# Edits to a minibinder against holo-[acyl-carrier-protein] synthase

The target was holo-[acyl-carrier-protein] synthase from Actinomycetes.

Target sequence: MIVGLGVDVVDLARFERAVARTPRLRERLFAEGERLLPARSLAARFAAKEALIKALGDAEDVHWVDMVIESEANGNPSFAIDGPLAALLARRGIDAVHVSMSHDAGVAVATVVAERLP

Starting binder sequence: SVVARNLRELQRVFNKIRDFLRENGFSEEDIDGIMDLLLFFKNQAEEFIQNGKLAEDKIKTFVYESLDVLEDQLTPEQYEQLKKLVMQ

The predicted pose of the binder on its target:
Amino acid sequence: MIVGLGVDVVDLARFERAVARTPRLRERLFAEGERLLPARSLAARFAAKEALIKALGDAEDVHWVDMVIESEANGNPSFAIDGPLAALLARRGIDAVHVSMSHDAGVAVATVVAERLP
Amino acid sequence: SVVARNLRELQRVFNKIRDFLRENGFSEEDIDGIMDLLLFFKNQAEEFIQNGKLAEDKIKTFVYESLDVLEDQLTPEQYEQLKKLVMQ
Repeated sequence: MIVGLGVDVVDLARFERAVARTPRLRERLFAEGERLLPARSLAARFAAKEALIKALGDAEDVHWVDMVIESEANGNPSFAIDGPLAALLARRGIDAVHVSMSHDAGVAVATVVAERLP
Repeated sequence: SVVARNLRELQRVFNKIRDFLRENGFSEEDIDGIMDLLLFFKNQAEEFIQNGKLAEDKIKTFVYESLDVLEDQLTPEQYEQLKKLVMQ
């Protein structure tokens, strides 16, 4: 059963300027292993993290750096389910979180679905 | 409506930040760059307000917590003053 849905869109040029102007922004939004990715990949990941917060509603004490995106063996993105995020999902009875990201036409877009399985 | 009132409160806090920067001698170009940076967090707050997920008494705290991204762009005195201003 779908129990959460979020979508977010990020302006690539504005995001790239913000990250270039403010190194602290990159450190606040991304875990150490994410920070070296190209700007359009970081913008897509930021969109995905915003979509996750929308799908969850209240992130409580889960921070941006706790919402780590990984690449699966097939190349698909997923959230690393550990630490504070895993604890929050367990408290909410959320069994699965799905994410998809894309960037084109000057924007990055991400969608997140949260599920509770039968 | 509660949503409209809370969106006005959020805007009022952001106007205070812009006025503070102007009063502290930042150029309009630098102010616009700083406000563009904060827009990422303002958009998130607006979404939460529209969905009933950010109560009126938490709006200032939300903005306060977002200010750490500005620490390197302000003097320590300005940064402390701005943090106090947002909570007023």

Every structure and effect reported here came from a computed prediction of the interface, not from measurement.

1. The first design combined L39Y in binder helix 2 with D72A in helix 3, and it ranked about level with the starting sequence. One edit replaced a leucine with a larger aromatic side chain, and the other removed a negative charge. Neither binder could be placed reliably on the target, so their contacts could not be compared. The starting sequence remained the parent sequence, on which further edits were made.

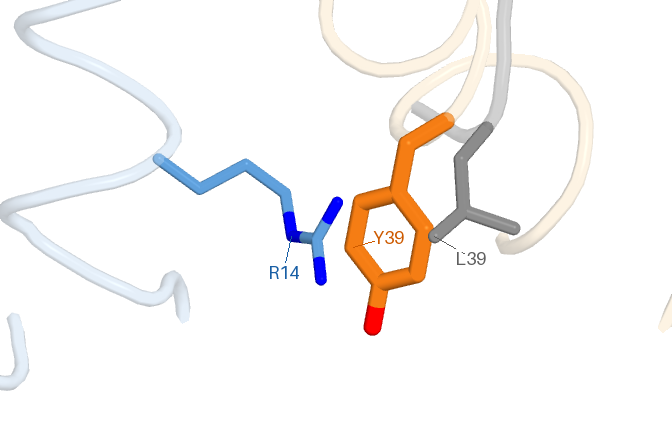
Binder edit L39Y is shown near target R14, with the old side chain in gray, the new one in orange and the target in blue. In every panel, a dashed line is a polar contact in that particular model; the text counts only contacts that most of the models share.

2. F40V in helix 2 and Q73D in helix 3 were together disfavored by the calculation. The binder gave up an aromatic ring for a small branched side chain, and a neutral amide for a shorter acid. Its position on the target was still uncertain, so the loss could not be traced to a contact, and both edits were dropped.

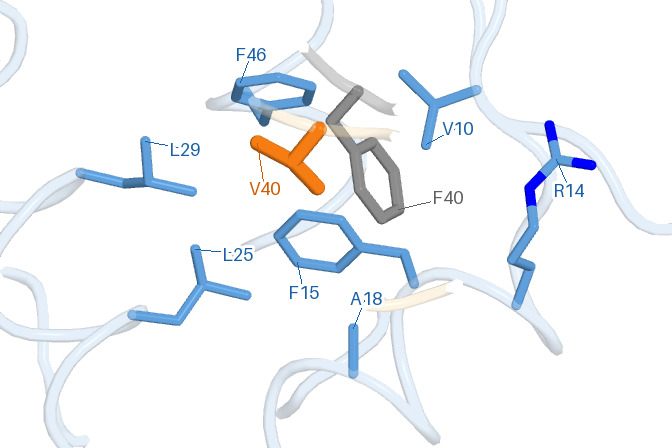
Binder edit F40V is shown among target residues including F15, A18, L25, L29 and F46.

3. With V69Q alone, the design ranked lower than the parent sequence. A compact nonpolar side chain in helix 3 became longer and polar. The position may prefer a small hydrophobic residue, although no dependable model of the complex supported that inference. V69 was retained.

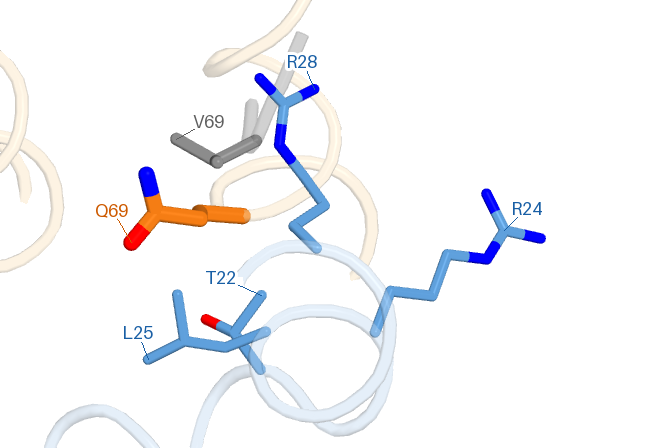
Binder edit V69Q is shown with target T22, R24, L25 and R28.

4. Two edits in helix 2, D36Q and Q44Y, gave a predicted loss. The first removed a charge, and the second put a bulky ring in place of a flexible amide. The binding arrangement was unresolved before and after, leaving the cause open. Neither edit was kept.

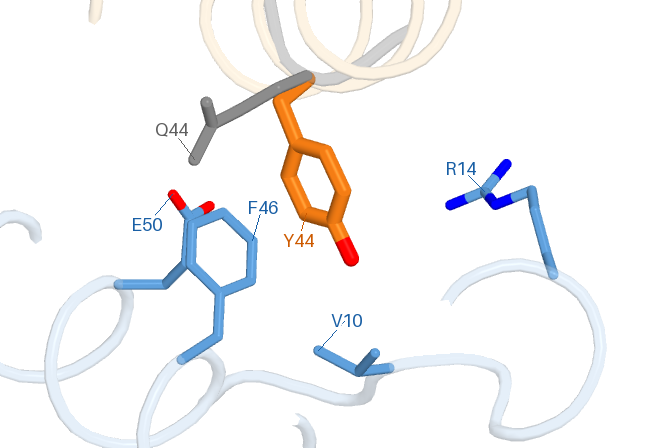
Binder edit Q44Y is shown with target V10, R14, F46 and E50, with the old binder laid onto the new pose.

5. The design carrying E71K and D72W ranked lower. Two adjacent acids in helix 3 became a base and a large aromatic residue, making that patch of the binder more positive. No trustworthy contacts were available to explain the result, and the parent sequence stayed the same.

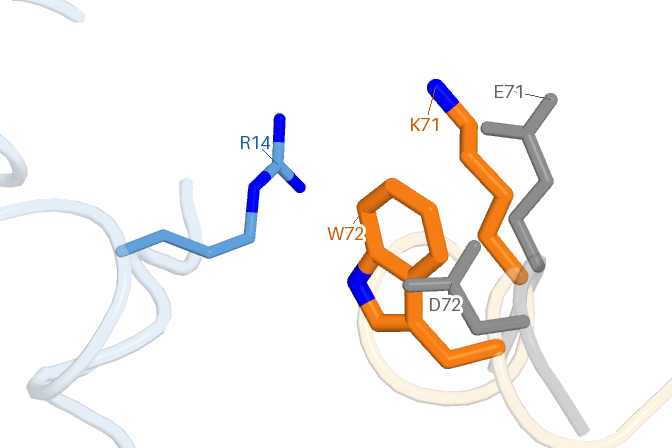
Binder edits E71K and D72W are shown with target R14, with the old binder laid onto the new pose.

6. E47V, in helix 2, produced a large predicted gain. The binder now took up a well-defined position, with V47 resting against target K54. Although lysine ends in a positive charge, its hydrocarbon stem offers a surface that suits valine. The original glutamate may have been costly to bury there, or repelled by target acids such as E50 and D58, but its own contacts were unknown. This design became the parent sequence.

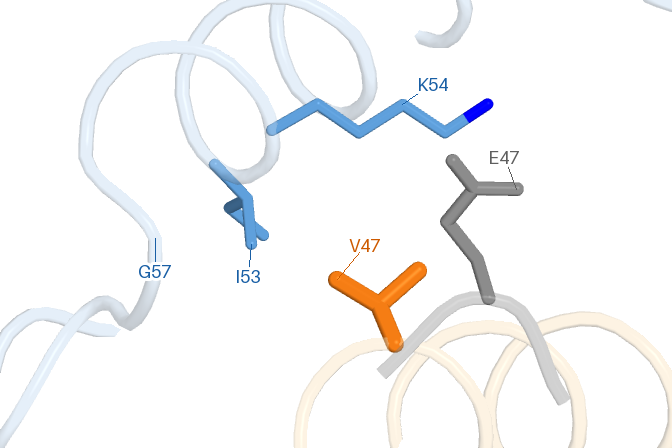
Binder edit E47V is shown with target I53, K54 and G57.

7. D36Q, this time on its own, was disfavored by the calculation. Binder D36 in helix 2 had lain against target R14. Glutamine kept that contact and added a hydrogen bond, while binder F48 lost its contact with target D58. A negative charge beside the arginine may have been worth more than a neutral hydrogen bond, or the longer side chain may have shifted the helix. D36 stayed.

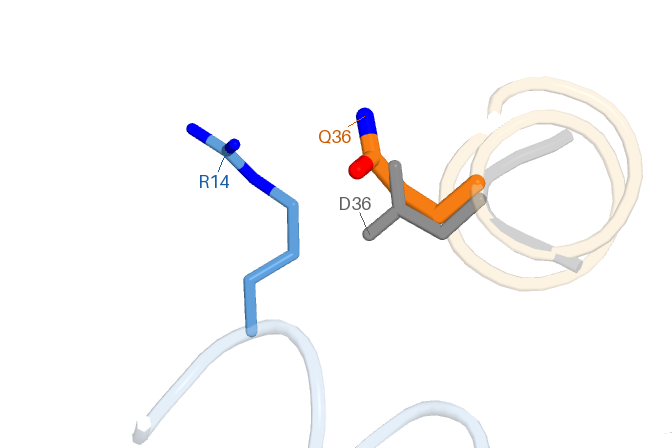
Binder edit D36Q is shown beside target R14.

8. The edit D72N led to a predicted loss. In helix 3, D72 had formed a hydrogen bond to target T22 and leaned against target R24. Asparagine preserved the hydrogen bond but not the R24 contact, and binder L37 parted from target L25. Because the two side chains are nearly the same size, the result suggested that charge mattered beside R24 in this binding arrangement. The aspartate was kept.

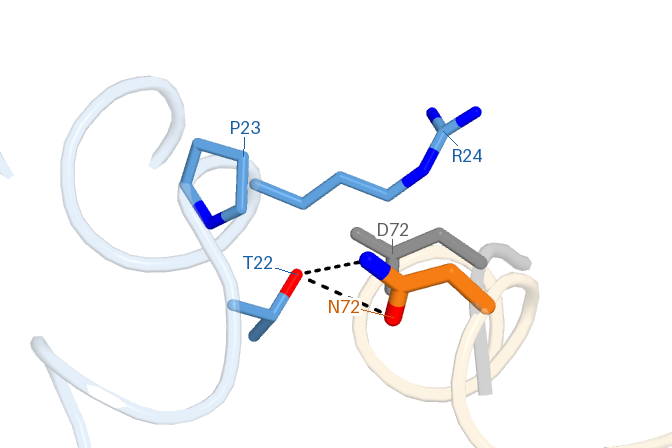
Binder edit D72N is shown with target T22, P23 and R24.

9. S66N left the ranking essentially unchanged. The helix 3 serine had only grazed target R28, whereas asparagine formed a hydrogen bond to it. However, binder E65 lost its backbone hydrogen bond to R28, binder D68 no longer lay against that arginine, and binder L37 lost contact with target L25. These changes plausibly offset one another, and the edit was not carried forward.

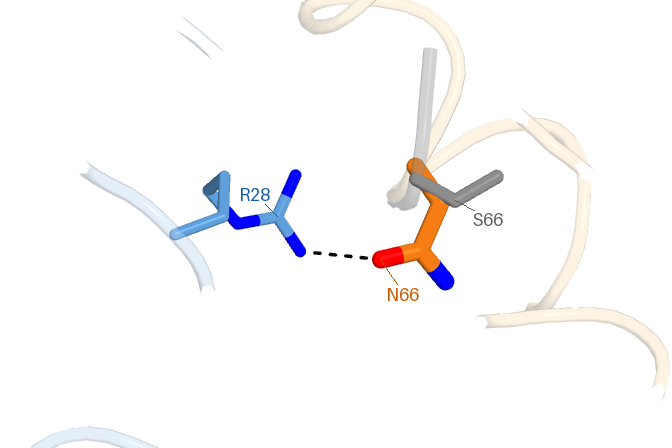
Binder edit S66N is shown beside target R28.

10. Pairing F41H with Q73D made the design rank far lower. In the parent sequence, F41 in helix 2 lay against target R28, while Q73 in helix 3 ran alongside target R21 and hydrogen-bonded to it. With a more polar ring and a shorter, acidic side chain, the binder could no longer be placed reliably. An acid might seem a natural partner for R21, but aspartate may have lacked the reach. The two effects could not be separated, and both edits were discarded.

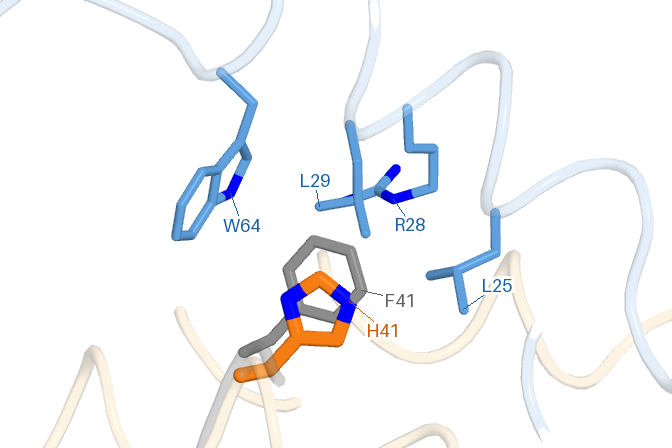
Binder edit F41H is shown with target L25, R28, L29 and W64.

11. D30Y and F41Y, both in helix 2, were strongly disfavored by the calculation. Binder D30 had formed a salt bridge with target R21, which tyrosine could not reproduce. At position 41, the edit added a hydroxyl to the ring that had met target R28. The predicted complex became uncertain, perhaps through the missing charge, crowding by the hydroxyl, or both. The parent sequence was unchanged.

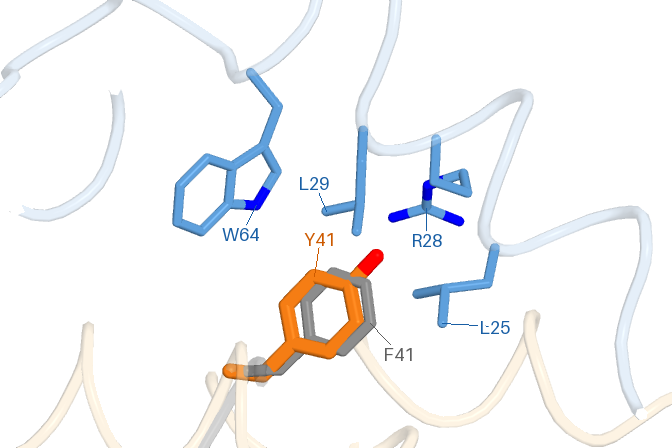
Binder edit F41Y is shown with target L25, R28, L29 and W64.

12. The combination of D30N and N51Q ranked lower. At binder position 30, the salt bridge to target R21 became a neutral hydrogen bond. At the other end of helix 2, Q51 still touched target G57 but lacked the hydrogen bond that N51 had made to its backbone. Binder F48 also lost contact with target D58. Either the charge of D30 or the shorter length of N51 could have mattered, and both residues were retained.

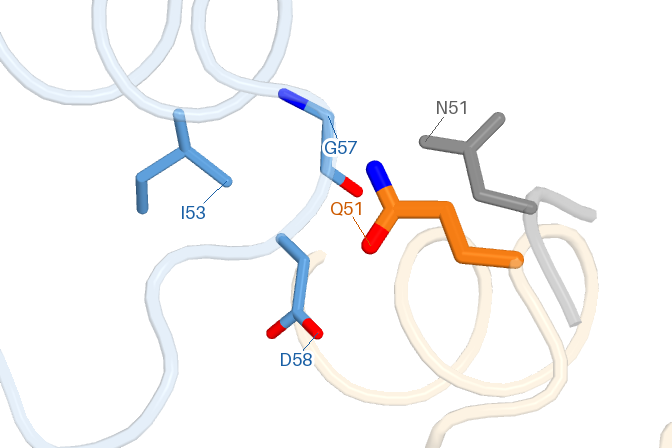
Binder edit N51Q is shown with target I53, G57 and D58.

13. K53Y with D72V brought a large predicted loss. K53, in a binder loop, had rested against target D58 and formed a salt bridge with it, while binder D72 had engaged target T22 and R24. Each edit removed a charge that complemented the target, which may explain why the binder no longer had a clear position. Their separate shares were unknown, and neither was adopted.

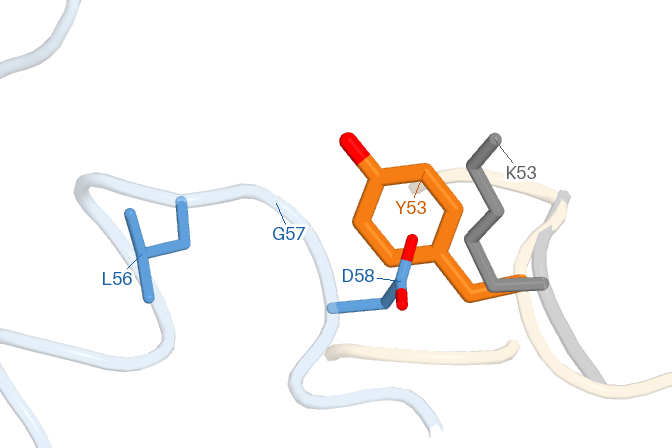
Binder edit K53Y is shown with target L56, G57 and D58, with the variant laid onto the earlier design's pose.

14. The single edit Q44E ranked far lower than the parent sequence. In helix 2, glutamate touched target I53 and W64 as glutamine had, and it even added a hydrogen bond to W64, so the contacts alone did not explain the result. A likely cost was that of drawing a charged group out of water and setting it against nonpolar side chains. Q44 was kept.

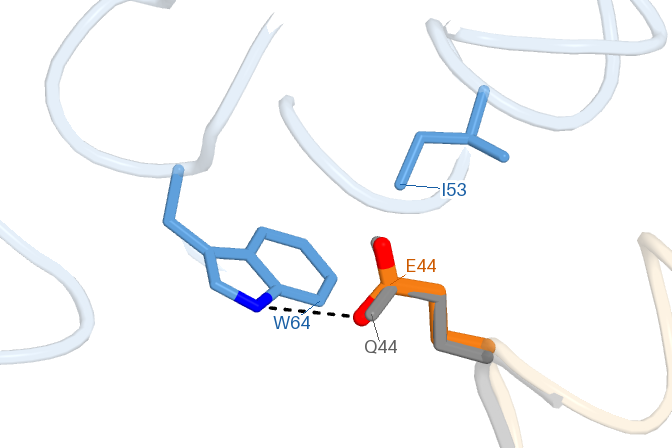
Binder edit Q44E is shown with target I53 and W64.

15. D36S and Q73H together were heavily disfavored by the calculation. The original residues had each met a target arginine, D36 at R14 and Q73 at R21. Serine lacks the charge of aspartate, and histidine is less flexible than glutamine in placing its hydrogen-bonding atoms. Either difference could have contributed, but the new complex was too uncertain to show which. The edits were set aside.

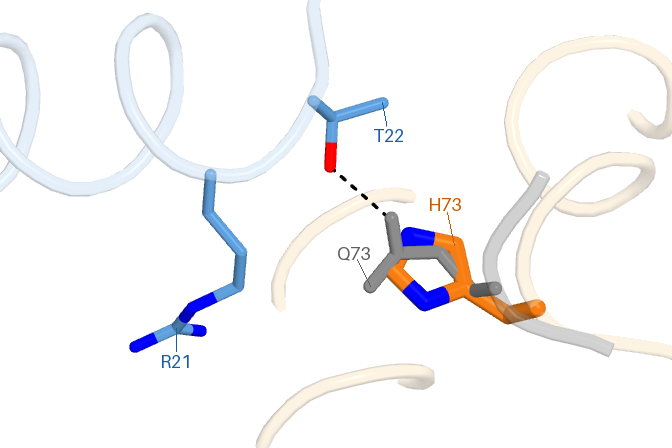
Binder edit Q73H is shown with target R21 and T22.

16. For F41W combined with Q44V, the predicted loss was large. Tryptophan enlarged the ring that had lain against target R28, while valine shortened the side chain that had reached target I53 and W64. This face of helix 2 may no longer have matched the shape of the target, although no reliable complex emerged to confirm it. Neither edit went forward.

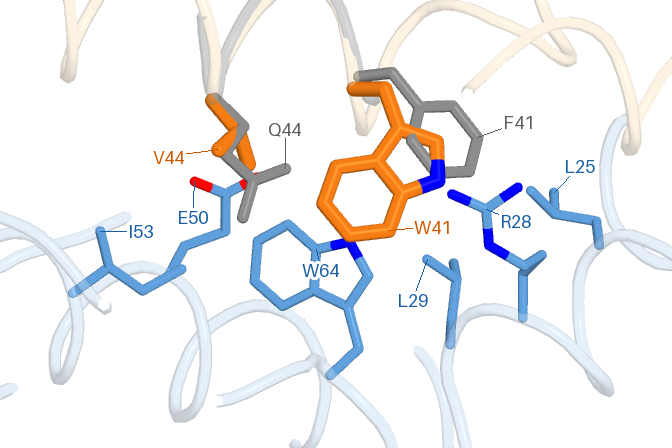
Binder edits F41W and Q44V are shown with target residues including R28, I53 and W64, with the variant laid onto the earlier design's pose.

17. The design with F48Y and E65N ranked higher. In helix 2, Y48 kept the contacts of phenylalanine with target I53 and D58 and added a hydrogen bond to the backbone of target A59. In helix 3, N65 preserved the backbone hydrogen bond to target R28, and elsewhere binder F41 gained contact with target W64. Anchoring of the target loop by the tyrosine hydroxyl was a plausible explanation, but removal of the charge at position 65 could also have helped. Both edits entered the parent sequence.

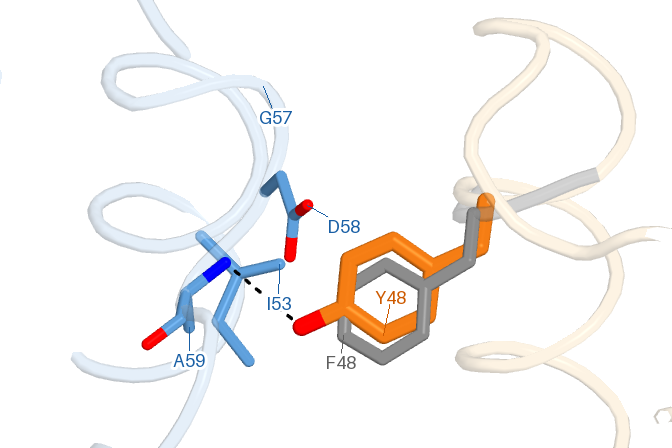
Binder edit F48Y is shown with target I53, G57, D58 and A59.

18. F41V together with N65Q was favored by the calculation. Binder F41 had touched target R28 and W64, whereas valine made no consistent contact with the target. Its neighbor F40 gained contacts with target R28, L29 and W64 while leaving F15 and A18, and binder L39 drew away from target R14. Binder Q65 kept the backbone hydrogen bond to R28. The smaller residue at position 41 may have made room for F40, as the histidine, tyrosine and tryptophan rings would not have, although none of these edits was tested alone. This design became the parent sequence.

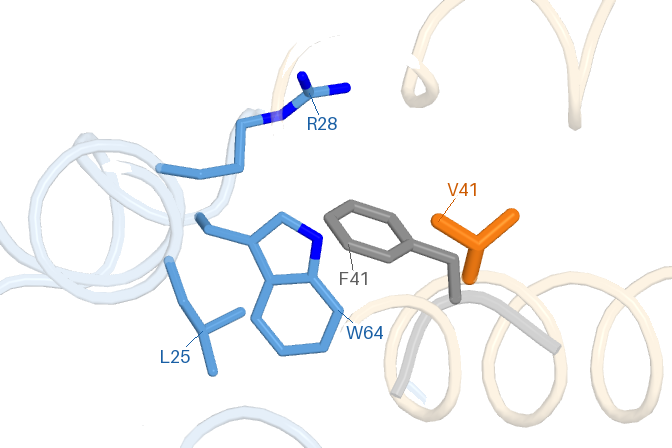
Binder edit F41V is shown with target L25, R28 and W64.

19. F40P caused a large predicted loss. Binder F40 had nestled among target L25, R28, L29, F46 and W64, and proline failed to reach R28 and F46. Binder Q44 lost its contact with target I53 and its hydrogen bond to W64, and binder Y48 left target G57, although binder N43 gained a close contact with target E50. Proline probably both underfilled the pocket and distorted helix 2, since it cannot donate a backbone hydrogen bond. F40 was retained.

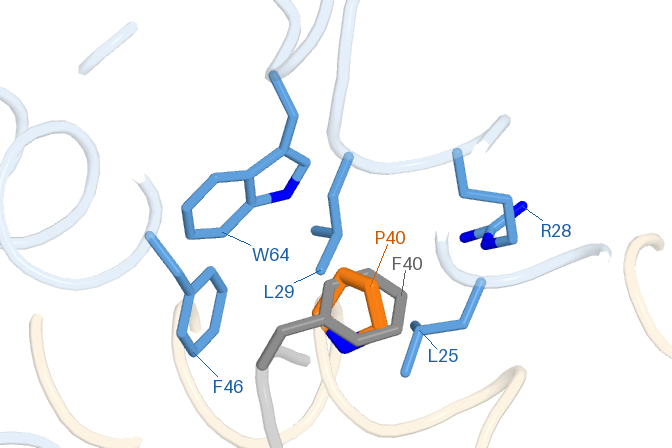
Binder edit F40P is shown with target L25, R28, L29, F46 and W64.

Design 18 was the best overall and ranked far higher than the starting sequence, from which it differed by F41V, E47V, F48Y and E65Q.

Final binder sequence: SVVARNLRELQRVFNKIRDFLRENGFSEEDIDGIMDLLLFVKNQAEVYIQNGKLAEDKIKTFVYQSLDVLEDQLTPEQYEQLKKLVMQ

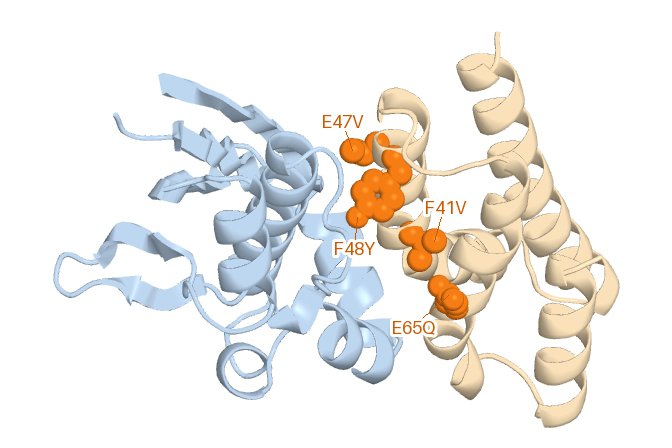
The whole final complex is shown with the target in pale blue, the binder in pale orange and the side chains that differ from the start as orange spheres.

Against this target, the predictions favored a binder whose helix 2 presented an uncharged central face. It needed a large hydrophobic side chain at position 40 for the pocket around target L25, L29, F46 and W64, a neutral amide at 44 against target I53 and W64, and a small nonpolar residue at 47 against target K54. Valine at 41 and tyrosine at 48 were also favored, each as part of a pair of edits. Binder N43 hydrogen-bonded to target E50, while Y48, N51 and K53 held the target loop from G57 to A59.

Around that center, the predictions favored acidic and polar partners for the target's arginines: binder D36 for R14, D30 and Q73 for R21, and E71 and D72 for R24. Target R28 was met by a salt bridge from binder D68, hydrogen bonds from S66 and the backbone of Q65, and the nonpolar side chain of V69. The clearest things to avoid were a negative charge at binder position 44 or 47, proline at 40, glutamine at 69, and an amide in place of the acid at 36 or 72. An added hydrogen bond did not by itself bring a predicted gain when it came with an unsuitable charge or with lost contacts elsewhere.